Biochemist: The target is the regulatory protein RecX from Bacillota.

Target sequence: MRYNREKKELTFDEAKDKALRLLEFRSHSERELSDKLKRAGAKEEDIDEILEFCRNYGFLDDRKYAIAKAKDLKNLKKYGKRRIKSELYSKGIDAEYVEEAVSYLDEDEEDMLLPLVEKRLKGDFEKKNIDKCIRYFMYRGYGFSDIKNCIDNIKEEYGE

Starting minibinder: MKAAEKIENRLEILARLIRRAIKENGGFSFDKETLLALLSDSRYIVDPERRKKAAKRFKELVEKLIQ

A model of the two together, with the target as the first chain:
Amino acid sequence: MRYNREKKELTFDEAKDKALRLLEFRSHSERELSDKLKRAGAKEEDIDEILEFCRNYGFLDDRKYAIAKAKDLKNLKKYGKRRIKSELYSKGIDAEYVEEAVSYLDEDEEDMLLPLVEKRLKGDFEKKNIDKCIRYFMYRGYGFSDIKNCIDNIKEEYGE
Amino acid sequence: MKAAEKIENRLEILARLIRRAIKENGGFSFDKETLLALLSDSRYIVDPERRKKAAKRFKELVEKLIQ
């Protein structure tokens, strides 16, 4: 239950200044920037003009955003491809760019997953812990069969 | 409060964004038309002398940042 009657509508220059400051901090998708400008009180027609300006000078680029974001989600968050696609879709990235961005990722998903699963299990092979581990990695975008294969390999290594 | 300070801050932000674009795209043209187009979208710089000074300052900022 909140209202912002005190919040003034932004002038074009104020909205453009906000857009440039947001982009200076980090890259944005077009949808992210548009939504932030709307929440800040920018007019729709001003937002359209600002997005066009940023596109024209390379300050906004959904394709490059998707490629860079996919790499970060994989390398820093350790997400599987399914979760990476979901994150990119949530940022308003066109499917064409999502598929391209994922195609540039290394095909090392299973190799990356094995040590992550081992660290998560911590040598505890009780059914409850295994089920919890499976749910954790499925939520992060990995396939059930890949997770199970990792768990089976680890169990063999431990003599379980 | 002086409008010149707001203009300078805007130029610094633009220079940083251009540096990022250069890094990501491997180049950026700094021809006169590009610099003037970037400045013409700023409704603070309508005076021709200020625009010329801002264009020179902007070029210096960008060149310093990509060194």

All structures and outcomes here are computed predictions about the interface, not measurements.

What does the binder substitution L17Y do?

Structural biologist: The starting design has no reliable placement on RecX, so L17 has no assignable contacts. Tyrosine is predicted to impair binding. The variant cannot be placed either, leaving the loss unexplained, and the starting design remains the reference for comparison.

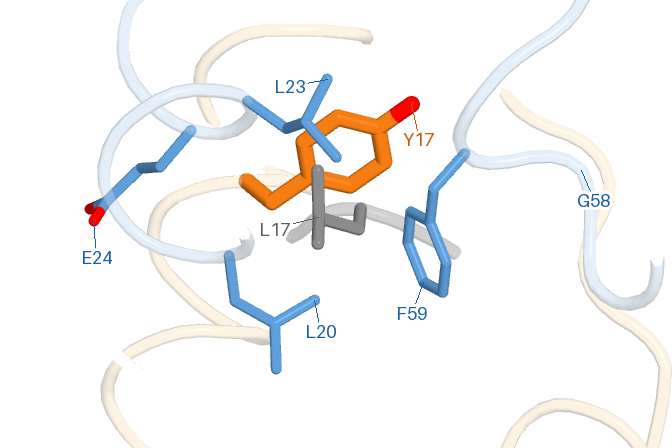
Binder substitution L17Y, with the old side chain gray, the new one orange and target residues L20, L23, E24, G58 and F59 blue. In every panel, a dashed line is a polar contact in that particular model; the text follows the consensus of the predictions, so the two can differ.

Biochemist: What about R10M, also in the binder's first helix and without assignable contacts?

Structural biologist: Computed binding goes up sharply, and this becomes the reference. The binder now has a defined position, with M10 against the target's D17, L20 and R21. In this background, a flexible nonpolar chain may help by covering that leucine and the carbon portions of its charged neighbours.

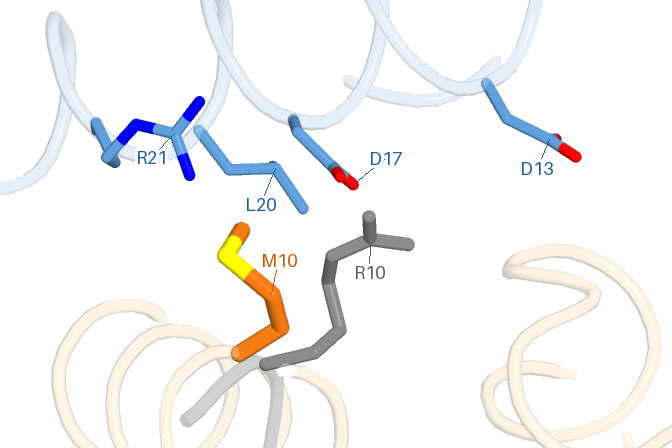
R10M beside target residues D13, D17, L20 and R21.

Biochemist: Binder L17 now rests on the target's L20, L23 and F59. How does L17R fare?

Structural biologist: It is a far poorer predicted binder, with no dependable placement. Burying a charge among those hydrophobic side chains is probably costly.

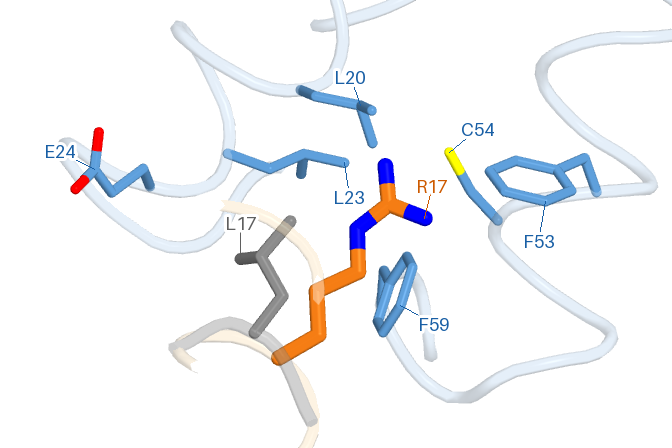
L17R overlaid on the reference pose, near target L20, L23 and F59.

Biochemist: Next is I18L+R43A+Y44F. Binder I18 touches target F59. In a binder loop, R43 meets target F12 and forms a salt bridge with D13, while Y44 lies against target D17 and L20, hydrogen bonding to the aspartate.

Structural biologist: The predicted effect is negative. L18 only grazes target F59, A43 scarcely reaches target K16, and F44 has no lasting contact. Losing the arginine's charge and the tyrosine's hydroxyl may outweigh some new packing elsewhere, though no substitution is isolated.

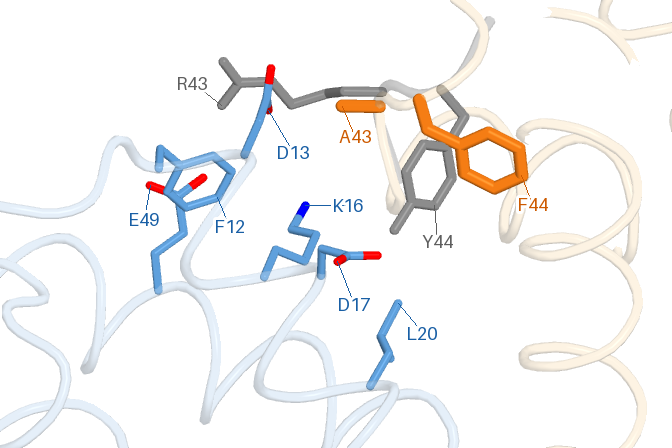
Y44F+R43A with target F12, D13, K16, D17 and L20.

Biochemist: And N9M+N25D+L38M? Binder N9 has no steady partner, and N25 brushes target G58, D61 and K64. L38, in the second helix, sits against target F53, Y57 and F59, its backbone hydrogen bonding to Y57.

Structural biologist: This is predicted to improve binding, and all three enter the reference. M9 lightly touches target R21, D25 forms a salt bridge with target K64, and M38 keeps the leucine's contacts. Binder L14 and S42 also gain packing against target F53. The charge pair and fuller coverage of the aromatic patch are both plausible contributors.

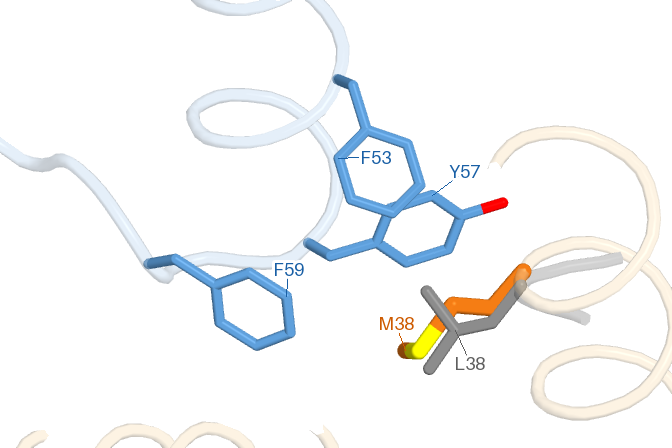
L38M among target F53, Y57 and F59.

Biochemist: What of M10F+L17M+Y44R? Binder M10 contacts target D17 and L20, L17 covers target L20, L23 and F59, and Y44 lies along target K16, D17 and L20.

Structural biologist: The modelled interaction gets weaker. F10 keeps only target L20, M17 trades target L20 for E24, and R44 forms salt bridges with target D13 and D17. Binder K6 loses its own bridge to D17, so the new charge pairs may not repay what is displaced.

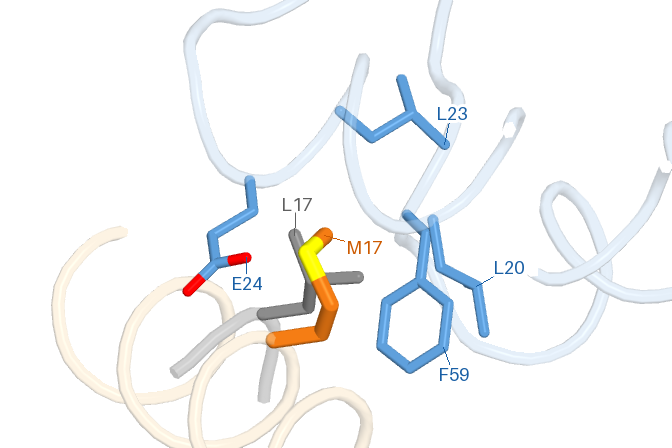
L17M with target L20, L23, E24 and F59.

Biochemist: Then comes L17E+E24D+S42R. Binder L17 occupies the hydrophobic patch, and the binder's E24 skims target S27 and K64. S42 touches target F53 and hydrogen bonds through its backbone to target K16.

Structural biologist: Computed binding drops steeply, and no reliable arrangement emerges. Glutamate at 17 plausibly pays the same burial penalty as arginine, although the other substitutions could contribute.

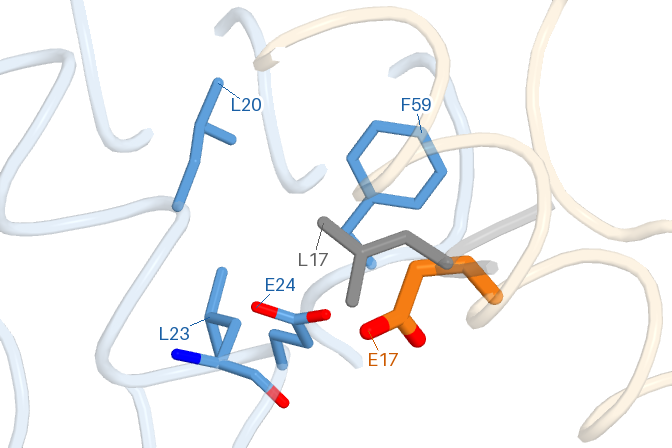
L17E superimposed on the reference pose, beside target L20, L23, E24 and F59.

Biochemist: How about L17M+F28I+M38Q? Besides that same leucine, it replaces binder F28, a loop residue against target Y57 and G58, and M38 on the target's aromatic patch.

Structural biologist: The predicted effect is strongly negative, with the binder's position unresolved. A polar amide may suit target F53, Y57 and F59 less than methionine does, but the three effects cannot be separated.

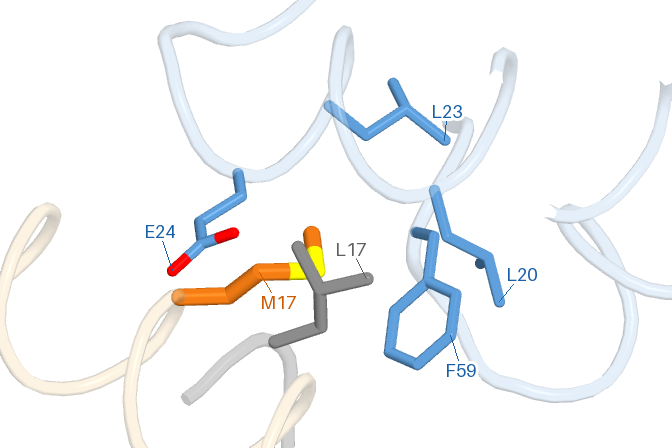
L17M near target L20, L23, E24 and F59.

Biochemist: In K6Y+R16K+T34Y, binder K6 and R16 start with salt bridges to target D17 and E24, respectively, and T34 touches target Y57. What happens?

Structural biologist: These are predicted to impair binding severely, and no trustworthy complex results. Tyrosine cannot replace the charge at 6, lysine has less reach at 16, and a ring at 34 might crowd the interface. Any of these could matter.

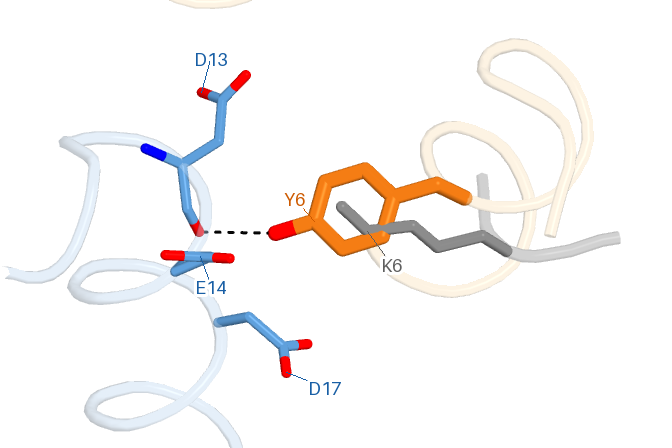
K6Y with target D13, E14 and D17.

Biochemist: What does L14F do alone? This first-helix leucine nestles against target L20, F53 and F59.

Structural biologist: Computed binding goes down. Phenylalanine keeps the same partners, while binder M10 loses its packing on target D17 and binder E24 gains a hydrogen bond to target S27. The contacts give no clear explanation, though the larger ring may nudge the helix.

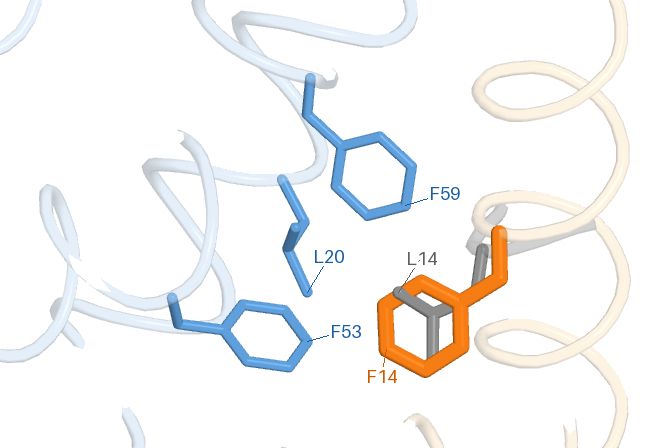
L14F against target L20, F53 and F59.

Biochemist: And D25E+F28L+F30M? Binder D25 pairs with target K64, F28 covers target Y57 and G58, and F30 just reaches Y57.

Structural biologist: The modelled interaction becomes much weaker, and the placement is uncertain. Charge and hydrophobic character are preserved, which suggests that side-chain length or shape matters around this binder loop.

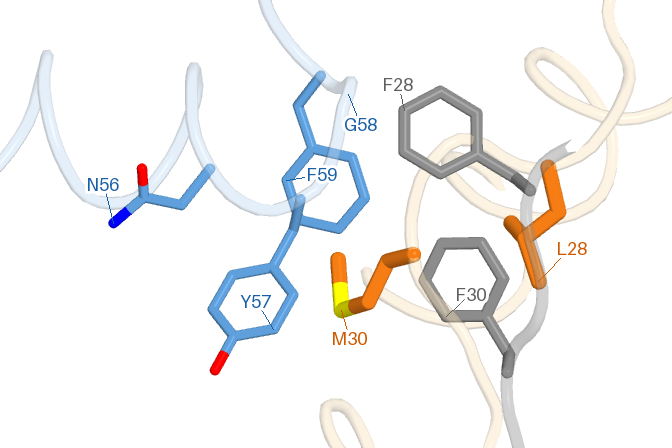
F28L+F30M laid over the reference pose, with target N56, Y57, G58 and F59.

Biochemist: What about L14F+E24T+R43Q? Binder L14 sits on the hydrophobic patch, binder E24 makes only glancing contacts, and R43 now touches target F12 and pairs with target E49.

Structural biologist: That gives a much poorer predicted binder, without a settled position. The loss exceeds that from L14F alone, implicating the other substitutions, perhaps through removal of the salt bridge.

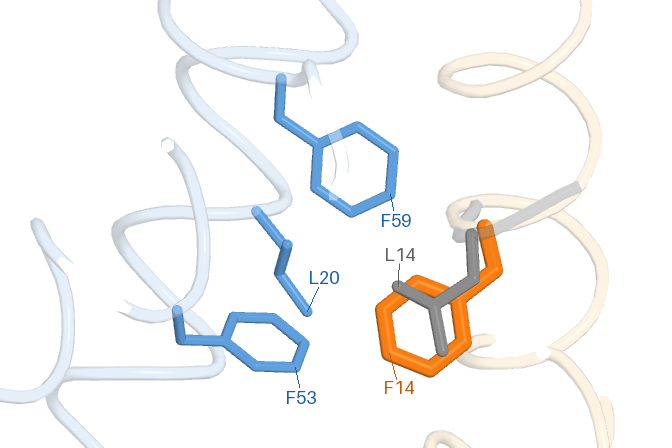
L14F with target residues L20, F53 and F59.

Biochemist: Consider I13P+R20Q+A21L, all in the first helix. Binder I13 touches target L20 and E24. R20 hydrogen bonds to the backbone of target L23 and E24 and leans on R26, while A21 grazes target Y57 and G58.

Structural biologist: Computed binding falls a long way, leaving no dependable contacts to inspect. Proline may disrupt the helix, glutamine may miss the target backbone, and leucine may need more room than is available.

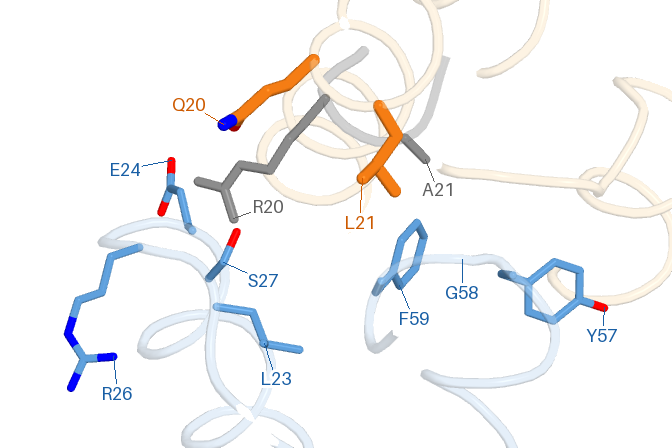
R20Q+A21L overlaid on the reference pose, near target L23, E24, R26, Y57 and G58.

Biochemist: How does M9Q+L17M+R20T fare? It changes the binder's light contact with target R21, its leucine on the hydrophobic patch and that backbone-binding arginine.

Structural biologist: The predicted effect is large and negative. Q9 still brushes target R21, and M17 adds target E24 to the leucine's partners. T20 bonds to the backbone of target E24 but loses L23 and R26. The binder shifts, and its M10 comes off target D17 and L20. Threonine's short reach could be responsible, though it is not tested alone.

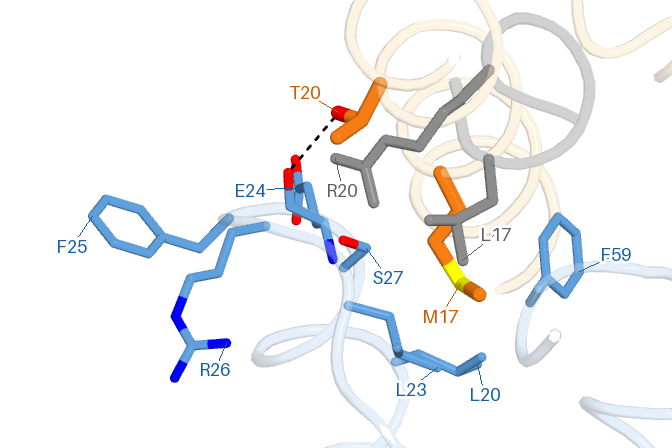
L17M+R20T with target L20, L23, E24, R26 and F59.

Biochemist: And R43G by itself, replacing the side chain that meets target F12 and E49?

Structural biologist: It is predicted to impair binding. Glycine makes no persistent contact, and binder M38 loses its packing against target F59. The arginine probably helps secure this loop, while glycine may also loosen it.

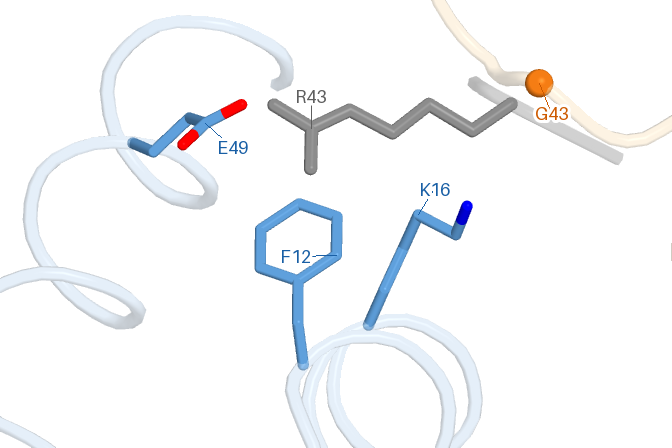
R43G beside target F12, K16 and E49.

Biochemist: What about A21N, where the binder's alanine only skims target Y57 and G58?

Structural biologist: Computed binding is essentially unchanged, so the reference keeps alanine. N21 hydrogen bonds to the backbone of target Y57, and the backbone of binder A37 also bonds to that residue. However, binder F28 loses target G58 and T34 loses target Y57, so gains and losses may cancel.

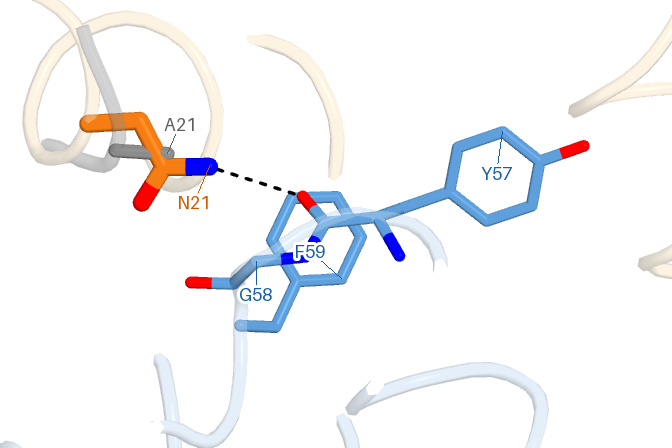
A21N with target Y57, G58 and F59.

Biochemist: Next is K6R+R20A+E24Q. Binder K6 pairs with target D17, R20 holds the target backbone, and binder E24 lies at the fringe of target S27 and K64.

Structural biologist: The modelled interaction weakens greatly, and the binder cannot be placed reliably. Alanine cannot make the arginine's side-chain hydrogen bonds, a likely cost, although other substitutions again accompany it.

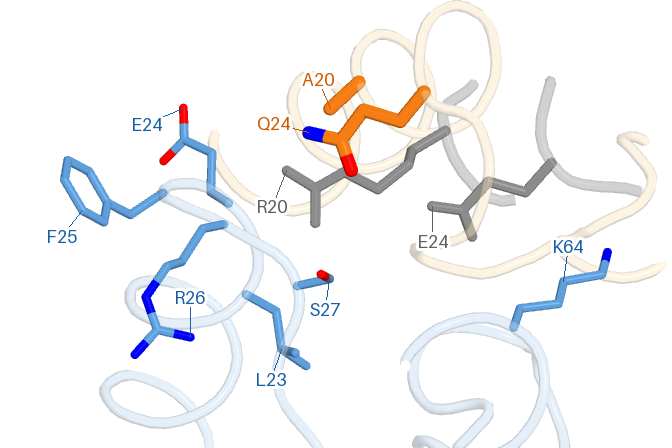
R20A+E24Q near target L23, E24, R26, S27 and K64.

Biochemist: And M9Y+E24N+S42K? Binder M9 and E24 touch the target only lightly, while S42 meets target K16 and F53.

Structural biologist: This is a far poorer predicted binder, with no convincing placement. Lysine at 42 might crowd the site or repel target K16. That would fit the trial containing S42R, but neither isolates the position.

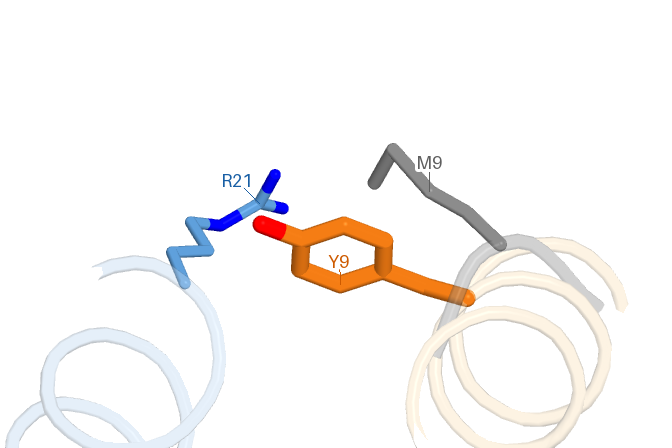
M9Y superimposed on the reference pose, beside target R21.

Biochemist: What does M10R+A37K+F58L do? Binder M10 rests on target D17 and L20, A37 grazes target Y57, and F58, in the third helix, has no steady target contact.

Structural biologist: The predicted effect is positive, and this becomes the reference. R10 forms a salt bridge with target D17 as binder K6 loses its own, and binder I13 gains packing on target R21. K37 only brushes target Y57, binder T34 loses that contact, and L58 has no stable partner. Arginine is the starting residue at 10, so its value apparently depends on context. Its charge may pay off once other substitutions hold the binder in place, though K37 or L58 could instead supply the gain.

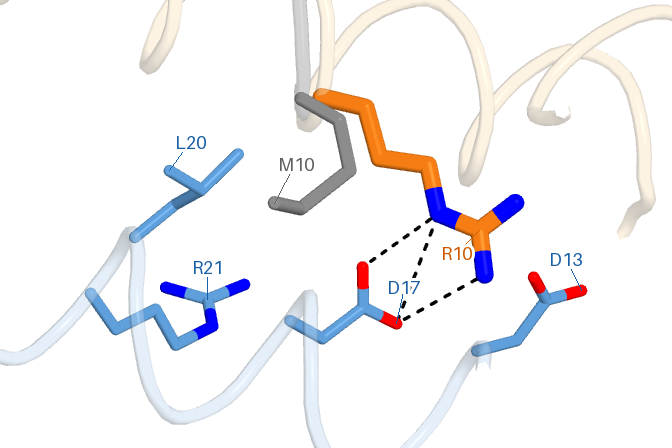
M10R with target D13, D17, L20 and R21.

Biochemist: Which design comes out best overall?

Structural biologist: That one, a far better predicted binder than the start, with a confidently modelled interface. It carries N9M+N25D+A37K+L38M+F58L.

Final sequence: MKAAEKIEMRLEILARLIRRAIKEDGGFSFDKETLLKMLSDSRYIVDPERRKKAAKRLKELVEKLIQ

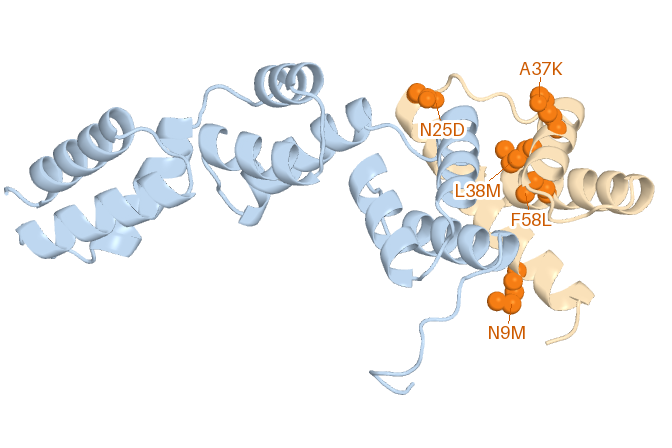
The whole final complex, with the target pale blue, the binder pale orange and side chains that differ from the start as orange spheres.

Biochemist: So what does RecX want from a binder?

Structural biologist: The predictions favor aliphatic side chains over the target's L20, L23, F53, Y57 and F59, supplied by binder I13, L14, L17, I18 and M38, with aromatic F28 alongside. Single substitutions support leucine over phenylalanine at 14, and over tyrosine or arginine at 17.

Around that core, they favor matched polar partners: binder R43 with target E49, R16 with target E24, R20 with the target backbone, D41 with target Y57, D25 near target K64, and Y44 with target D17. Of these, only R43 is tested alone. Binder position 10 can use methionine for packing or arginine for a salt bridge, depending on the background.

The predictions argue against charge or extra bulk in the hydrophobic centre and against removing the side chain at binder position 43. More tentatively, they disfavor shortening the binder's R20, putting proline in its first helix, or placing a long positive side chain at 42.